Researcher: A tryptophan flanked by a tyrosine and a histidine marks this site on very short patch repair endonuclease, a bacterial DNA repair enzyme.

The target is MADTVSPEVRSRMMAANRRRDTGPELLVRRHLHARGLRFRLDVRKLPGSPDLVLARHRAAIFVHGCYWHRHQGCRFATTPKSNQAFWTTKFARNVERDERAIATLLHMGWRVGVVWECALKKDNRDASLSALVAWVHGNSDRTDIPARAPG

The starting minibinder, our first reference, is QKELTREEFLKELEKLLREFRKALKKHGPKGIDIFNREAARFLKNYNLSEEDLDYFDRVFEREFDKFRDKFR

Here is the predicted structure of the unmutated complex.
């Protein structure tokens, strides 16, 4: 056996990358499907590789984990205690990457929605998903779910 | 920083994933500090392509999502 990753390990890691079947992305996907909305998953051709794309509505949707994407004011976006300079830089680059992808999509004529993981927790789930569907059917170019709360 | 082939990267990442899951299981929320230290060391030690960095981010975002569902 080569010293490289075995086929089984490679398959498991690919499955882990695709395990959007469980958790926040699955909730969004199931809800949109149940309402007859057609979408494509993991569209890597578009900036930021949106999690869902509804071409008919020209809508690109990102389902963001609050920790990695640094959801402002969110209790899930905790701050590492060690290696603070490194993580400050890494997280700033994540945010900049996300902001650039969204800006580019908007300039290309795409509508962009961001659904944060905290919005899909049990208590908020139904309201968040209803808001997302309403946004898909509307004309607004941009939404965050939940809406950003000023300070 | 060392450069890794795609296969070497996946092997090293799988090791990090095992340590992350183990730390979370053993320590709960405190395991995040252990992970952050080891992930920082990993990312400092290897010169990863943009593709491999994107893959890293996707994998660990999913792992954090699973962890948060357990410790609500």
């Amino acid at each position: 056996m080569a010293d490289t990753v075995s086929p089984e390990v490679r398959s498991r890691m690919m499955a882990a990358n695709r395990r959007r079947d469980t958790g926040p992305e699955l909730l969004v996907r199931r809800h949109l499907h149940a309402r007859g909305l057609r979408f494509r998953l993991d569209v890597r051709k578009l900036p930021g590789s949106p999690d869902l794309v509804l071409a008919r509505h020209r809508a690109a949707i990102f389902v963001h984990g609050c920790y990695w994407h640094r959801h402002q004011g969110c209790r899930f976006a905790t701050t590492p205690k060690s290696n603070q300079a490194f993580w400050t830089t890494k997280f700033a680059r994540n945010v900049e990457r996300d902001e650039r992808a969204i800006a580019t999509l908007l300039h290309m004529g795409w509508r962009v929605g961001v659904v944060w993981e905290c919005a899909l927790k049990k208590d908020n789930r139904d309201a968040s998903l209803s808001a997302l569907v309403a946004w898909v059917h509307g004309n607004s170019d941009r939404t965050d779910i939940p809406a950003r709360a000023p300070g | 920083q060392k450069e890794l082939t795609r296969e070497e990267f996946l092997k090293e990442l799988e090791k990090l994933l095992r340590e992350f899951r183990k730390a979370l299981k053993k320590h709960g929320p405190k395991g995040i500090d252990i992970f952050n230290r080891e992930a920082a060391r990993f990312l400092k030690n290897y010169n990863l392509s943009e593709e491999d960095l994107d893959y890293f981010d996707r994998v660990f975002e999913r792992e954090f999502d699973k962890f948060r569902d357990k410790f609500r």

Modeller: That tryptophan is the target's Trp68, and the binder faces the site mainly with its second and third helices. Every structure and effect on binding here comes from computation, with nothing measured.

Researcher: Would swapping the reference for the E61K candidate improve our hit?

Modeller: No, it is a predicted setback. Glu61, on the binder's third helix, hydrogen bonds to the target's Gly65 backbone and His69 and rests against Trp68. Lysine gives these up for salt bridges to the target's Glu25 and Asp51 and a hydrogen bond to the Val63 backbone. The original contacts seem to be worth more than the new charge pairs.

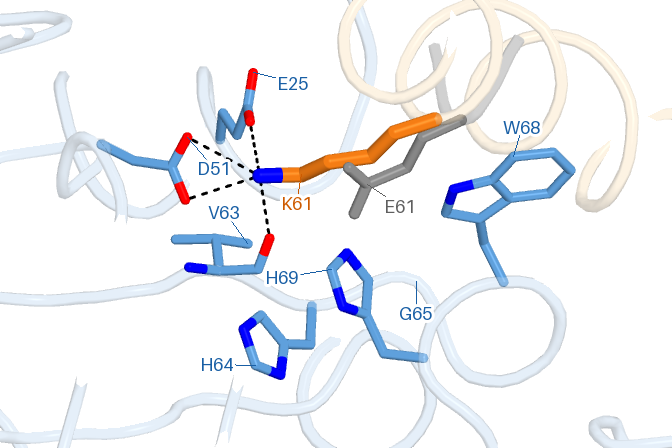
E61K, with the old side chain gray, the new one orange and target residues blue, including Glu25, Asp51, Gly65 and His69. Only one of the repeated predictions is pictured each time, with dashes for its possible hydrogen bonds; some don't hold up in repeat predictions, and the text doesn't count them.

Researcher: I need a binder at least as good as the reference. Does R62K clear that bar?

Modeller: Yes, it is predicted to match it. The binder's Arg62 lies against the target's Arg19 and Arg20, close to like charge. Lysine instead touches the target's Thr22 and pairs with Glu25. That looks more comfortable but brings no advantage, so Arg62 stays.

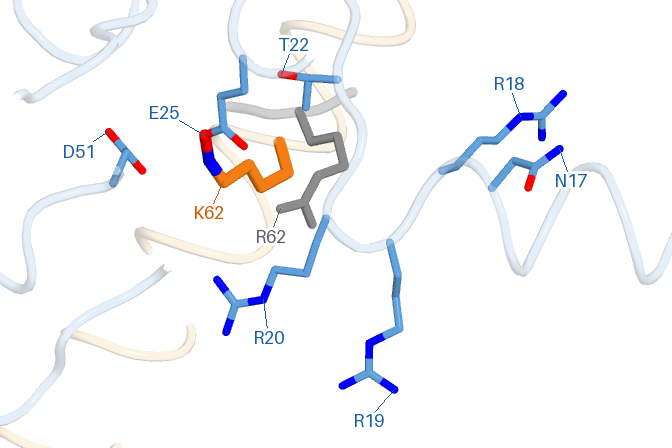
R62K with the target's Arg19, Arg20, Thr22 and Glu25.

Researcher: Does R68Q push affinity up or down?

Modeller: Neither direction, the prediction suggests. The binder's Arg68 touches the target's Phe76 and hydrogen bonds to its backbone. Glutamine loses that bond but keeps the packing, and its own backbone bonds to the target's Lys121. The positive charge seems dispensable here, and the reference is unchanged.

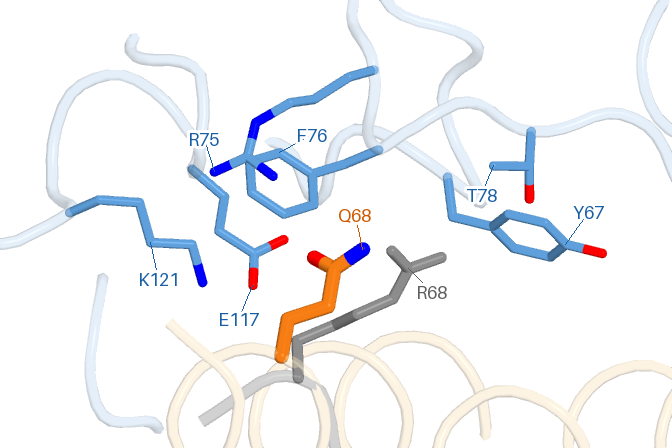
R68Q with the target's Phe76, Glu117 and Lys121.

Researcher: Sort F56G into a bin: stronger binder, weaker binder or no change.

Modeller: A much weaker binder, as modelled. Phe56, on the binder's third helix, packs against the target's Trp68. Glycine makes no lasting contact, and the binder's Phe35 also loses touch with that tryptophan. Removing the ring probably dismantles a hydrophobic cluster, and glycine may loosen the helix too.

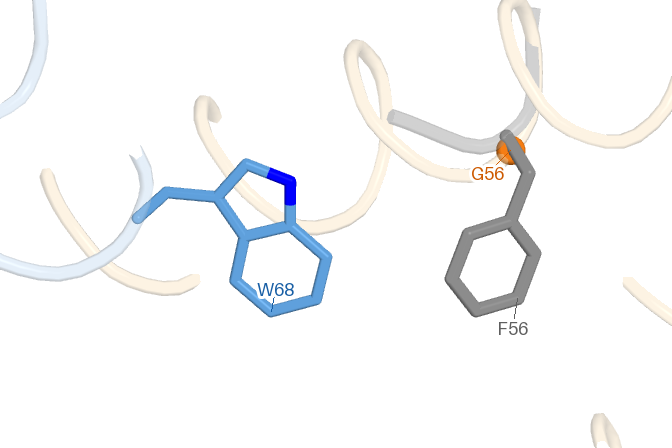
F56G with the target's Trp68.

Researcher: Does A40I improve or worsen binding?

Modeller: It worsens predicted binding greatly. Ala40, on the binder's second helix, nestles against the target's Asn83, Phe86 and Trp87. Isoleucine touches the same residues, but the binder shifts, its Asn36 loses hydrogen bonds to the target's Tyr67 and Trp87, and its Lys44 loses one to Asn83. There appears to be too little room for a branched side chain.

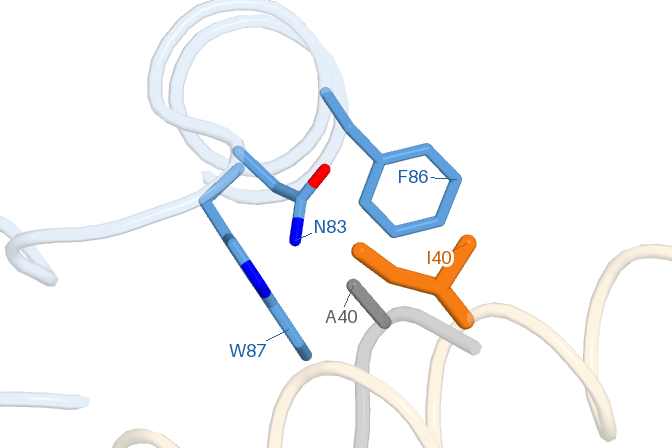
A40I with the target's Asn83, Phe86 and Trp87.

Researcher: Would a candidate with both N36M and D54Q be a better hit?

Modeller: Yes, a predicted improvement, and it becomes the reference. On the binder's second helix, Met36 gives up asparagine's hydrogen bond to the target's Tyr67 but packs against Tyr67 and Trp68 as well as Pro80 and Trp87. A flexible, nonpolar chain suits such a ring-lined patch. On the third helix, Gln54 trades a salt bridge with the target's Arg97 for simple packing. The substitutions come together, so neither can claim the gain alone.

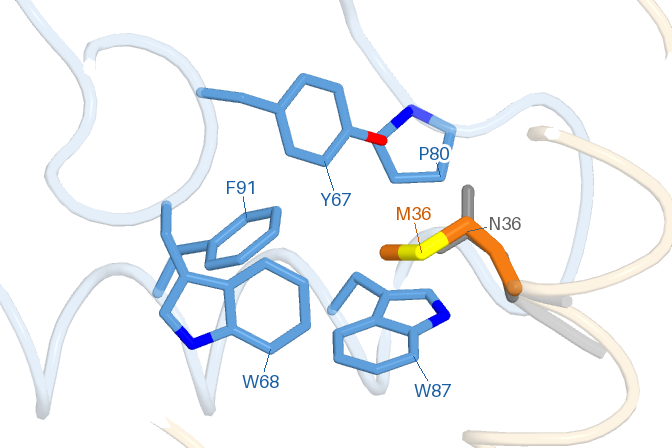
N36M with the target's Tyr67, Trp68, Pro80, Trp87 and Phe91.

Researcher: Is D33E at least as good as this reference?

Modeller: Yes, the two are level in the prediction. The binder's Asp33 forms a salt bridge with the target's Lys81 and a hydrogen bond to its backbone. The longer glutamate merely rests against Lys81, so those polar links seem to matter little. Asp33 stays.

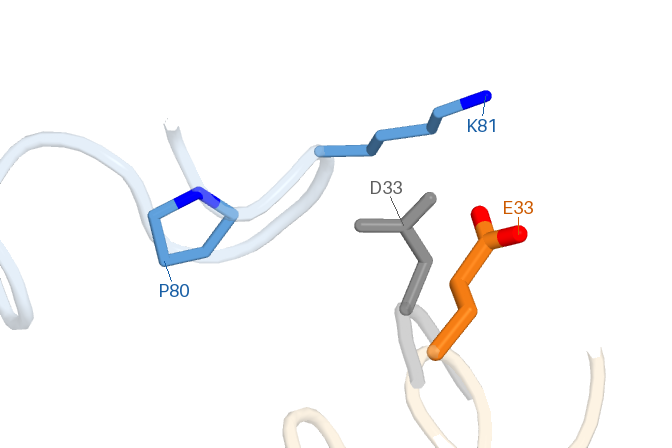
D33E with the target's Pro80 and Lys81.

Researcher: Which way do A40P and F60T together move affinity?

Modeller: Down, by the prediction. The binder's Pro40 still meets the target's Asn83, Phe86 and Trp87, and Thr60 still meets Trp68. But the binder repositions, and its Lys44 loses the hydrogen bond to the target's Asn83. Proline can distort a helix, and threonine offers less surface than phenylalanine, so either could be responsible.

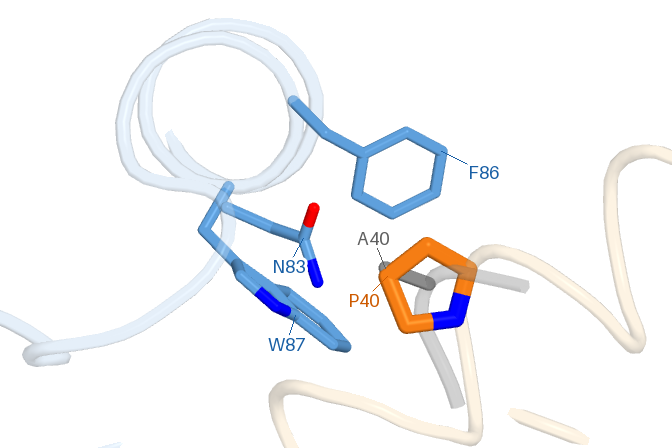
A40P with the target's Asn83, Phe86 and Trp87.

Researcher: Which bin does L10I belong in?

Modeller: No change is expected. Leu10, on the binder's first helix, touches the target's Arg10, whereas isoleucine touches Val9 and Met13. This looks like an even trade at the edge of the interface, and Leu10 remains.

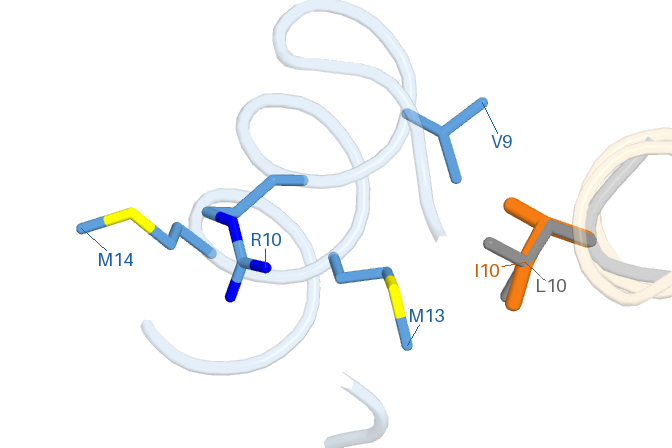
L10I with the target's Val9, Arg10 and Met13.

Researcher: Can you tell me whether E61N helps or harms binding?

Modeller: Neither; it looks neutral in the model. Asparagine keeps the hydrogen bond to the target's Gly65 backbone and the contact with Trp68, while letting go of His69. Binder position 61 apparently can do without a negative charge. The reference keeps glutamate.

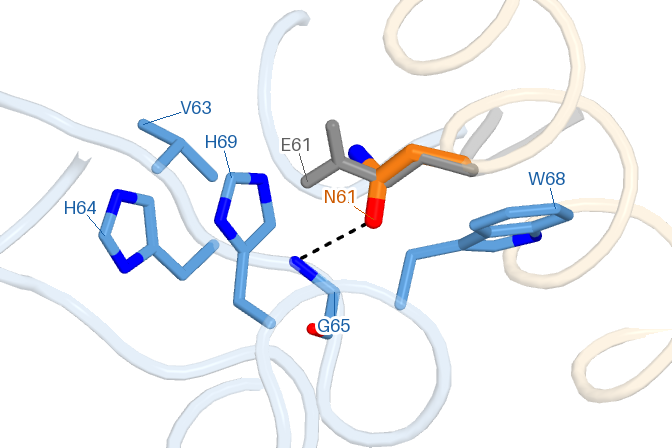
E61N with the target's Gly65, Trp68 and His69.

Researcher: Would replacing the reference with the E61D candidate improve our hit?

Modeller: Yes, it is computed to be an improvement, and it is carried forward. Like glutamate, the binder's Asp61 hydrogen bonds to the target's Gly65 backbone and His69 and touches Trp68. The contacts hardly distinguish them. Perhaps the shorter acid holds the same bonds with less freedom to lose, whereas the equally short asparagine misses His69.

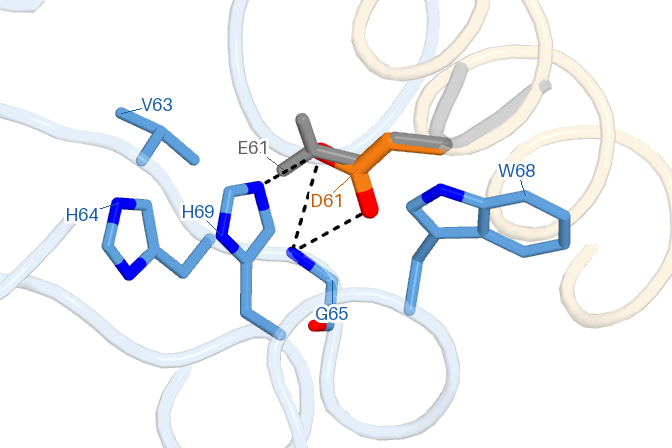
E61D with the target's Gly65, Trp68 and His69.

Researcher: With Asp61 in the binder, does R62K meet the standard of the reference?

Modeller: Yes, a predicted match. The binder's Arg62 now forms salt bridges with the target's Glu25 and Asp51. Lysine keeps them and leaves the target's Arg20, with a shift in the binder's placement. Either positive side chain seems to serve, and arginine stays.

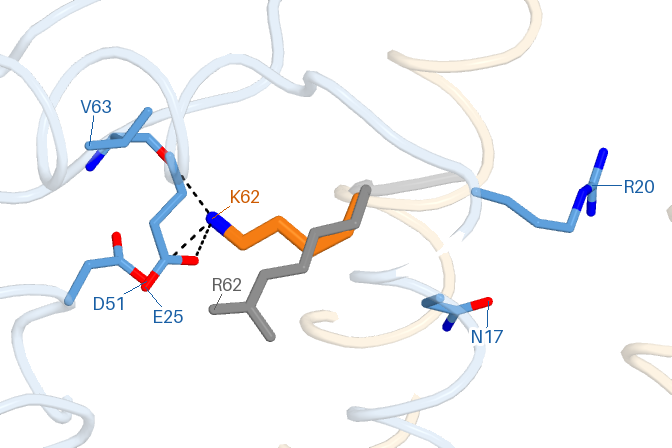
R62K with the target's Arg20, Glu25 and Asp51.

Researcher: I'd welcome your opinion on whether D65V raises or lowers affinity.

Modeller: It raises predicted affinity, giving a new reference. Asp65, on the binder's third helix, touches the target's Pro24 but sits near the negative Glu117. Valine removes that like-charge pairing and packs against the target's Thr22 as well as Pro24. Either the relief of repulsion or the extra packing could explain it.

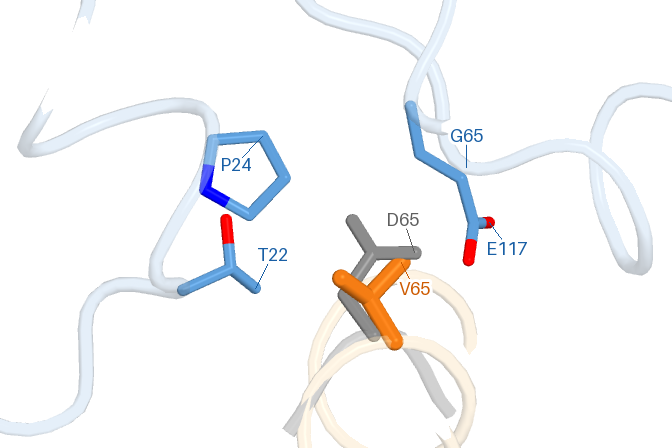
D65V with the target's Thr22, Pro24 and Glu117.

Researcher: Is K44F with R62K stronger, weaker or unchanged?

Modeller: Weaker, in the prediction. The binder's Lys44 hydrogen bonds to the target's Asn83 and lies against Phe86, while phenylalanine finds no stable partner. Lys62 keeps the target's Thr22 and Glu25 but loses arginine's contacts with Asn17, Asp42 and Asp51. R62K alone is neutral on earlier references, which casts suspicion on K44F, but arginine has more to lose here and the blame stays uncertain.

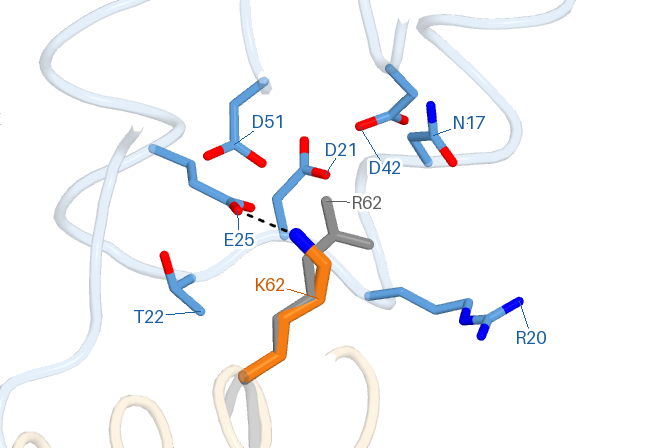
R62K with the target's Asn17, Thr22, Glu25, Asp42 and Asp51.

Researcher: Do R6F and L53I together improve or worsen binding?

Modeller: Neither, as computed. On the binder's first helix, Phe6 replaces an arginine close to the target's Arg10 and packs against Arg10, Met13 and Met14. On the third, Ile53 only grazes the target's Lys90 and Arg97, much as leucine grazes Lys90. The added packing brings no net benefit, and neither substitution is kept.

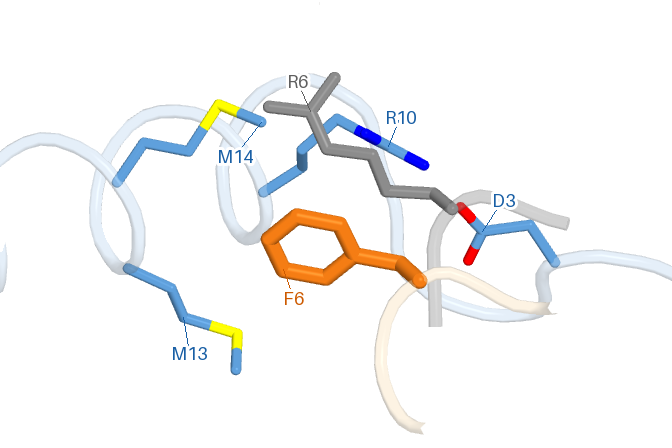
R6F with the target's Arg10, Met13 and Met14.

Researcher: Would switching to V65S give us a better hit?

Modeller: No, it is modelled as a lateral change, so the binder keeps Val65. Serine loses the target's Thr22, retains Pro24 and hydrogen bonds to Glu117. Since a small polar residue does as well as valine, the earlier gain may owe more to removing aspartate's charge than to hydrophobicity.

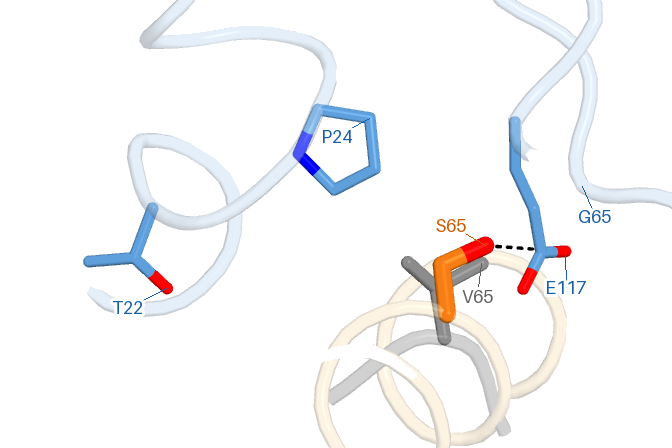
V65S with the target's Thr22, Pro24 and Glu117.

Researcher: Does D57S at least equal the reference?

Modeller: No, it is predicted to fall far short. Asp57, on the binder's third helix, hydrogen bonds to the target's Trp68 and forms salt bridges with Lys90 and Arg97. Serine only touches Trp68. The binder shifts, and its Met36 comes away from that tryptophan. The carboxylate probably anchors the helix by linking the ring to nearby positive charges.

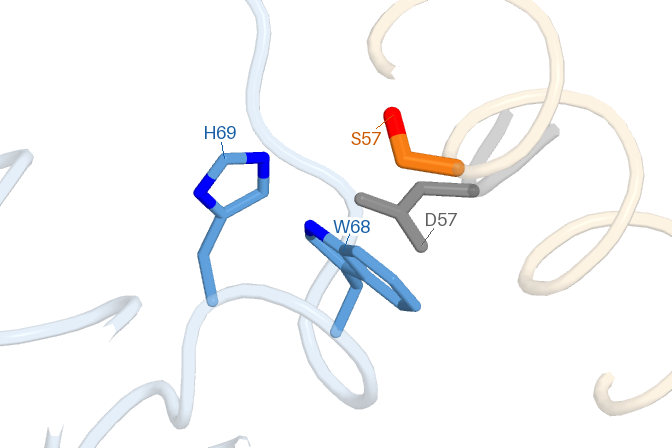
D57S with the target's Trp68 and His69, the old binder laid onto the new pose.

Researcher: On this reference, does L10I send affinity up or down?

Modeller: Neither way, going by the prediction. The binder's Leu10 only brushes the target's Met13, while isoleucine packs against Val9 and Met13. Elsewhere, the binder's Arg58 loses salt bridges to the target's Asp42 and Asp51. With no net gain, leucine stays.

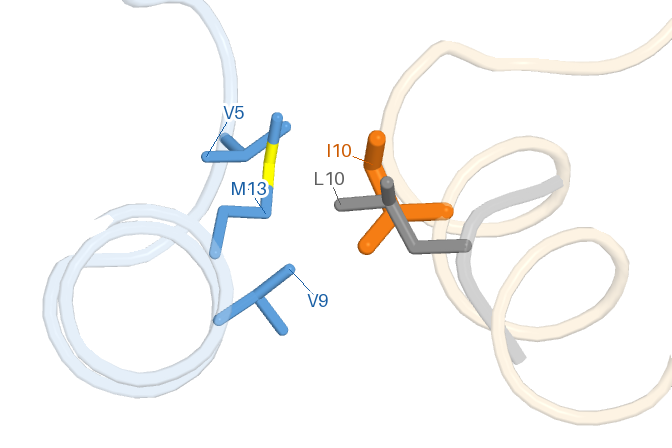
L10I with the target's Val9 and Met13.

Researcher: Which design comes out best overall?

Modeller: The one carrying N36M, D54Q, E61D and D65V. It is predicted to bind far better than the start, with a confidently modelled interface.

Its sequence is QKELTREEFLKELEKLLREFRKALKKHGPKGIDIFMREAARFLKNYNLSEEDLQYFDRVFDREFVKFRDKFR

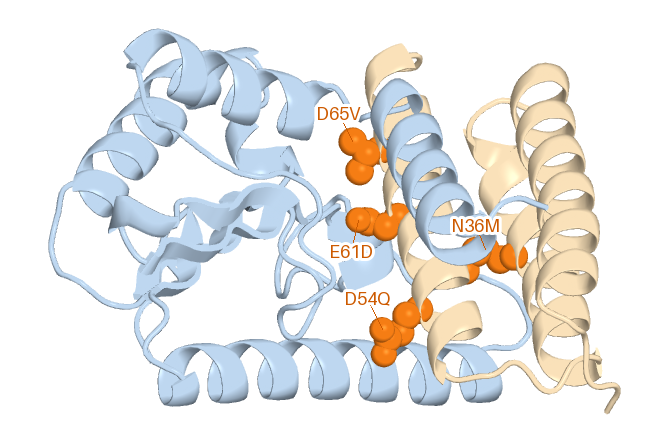
The final complex, with the target pale blue, the binder pale orange and side chains that differ from the start as orange spheres.

Researcher: What does this target want from a binder?

Modeller: The predictions favor a nonpolar cradle for the target's Trp68, supplied by the binder's Phe56, Phe60, Phe64 and Met36, with Asp57 tying that ring to the target's Lys90 and Arg97. Against the target's Phe86 and Trp87, they favor a small alanine at binder position 40, and probably keeping Lys44 alongside.

Binder position 61 does best with a short acid reaching the target's Gly65 backbone and His69. Position 62 accepts arginine or lysine near the target's acids, and position 65 suits a small, uncharged residue beside Glu117. The substitutions tried in the first helix bring no predicted gain. In the binder, the predictions argue against stripping away Phe56 or the charge of Asp57, adding bulk at 40, putting lysine at 61 or leaving aspartate at 65.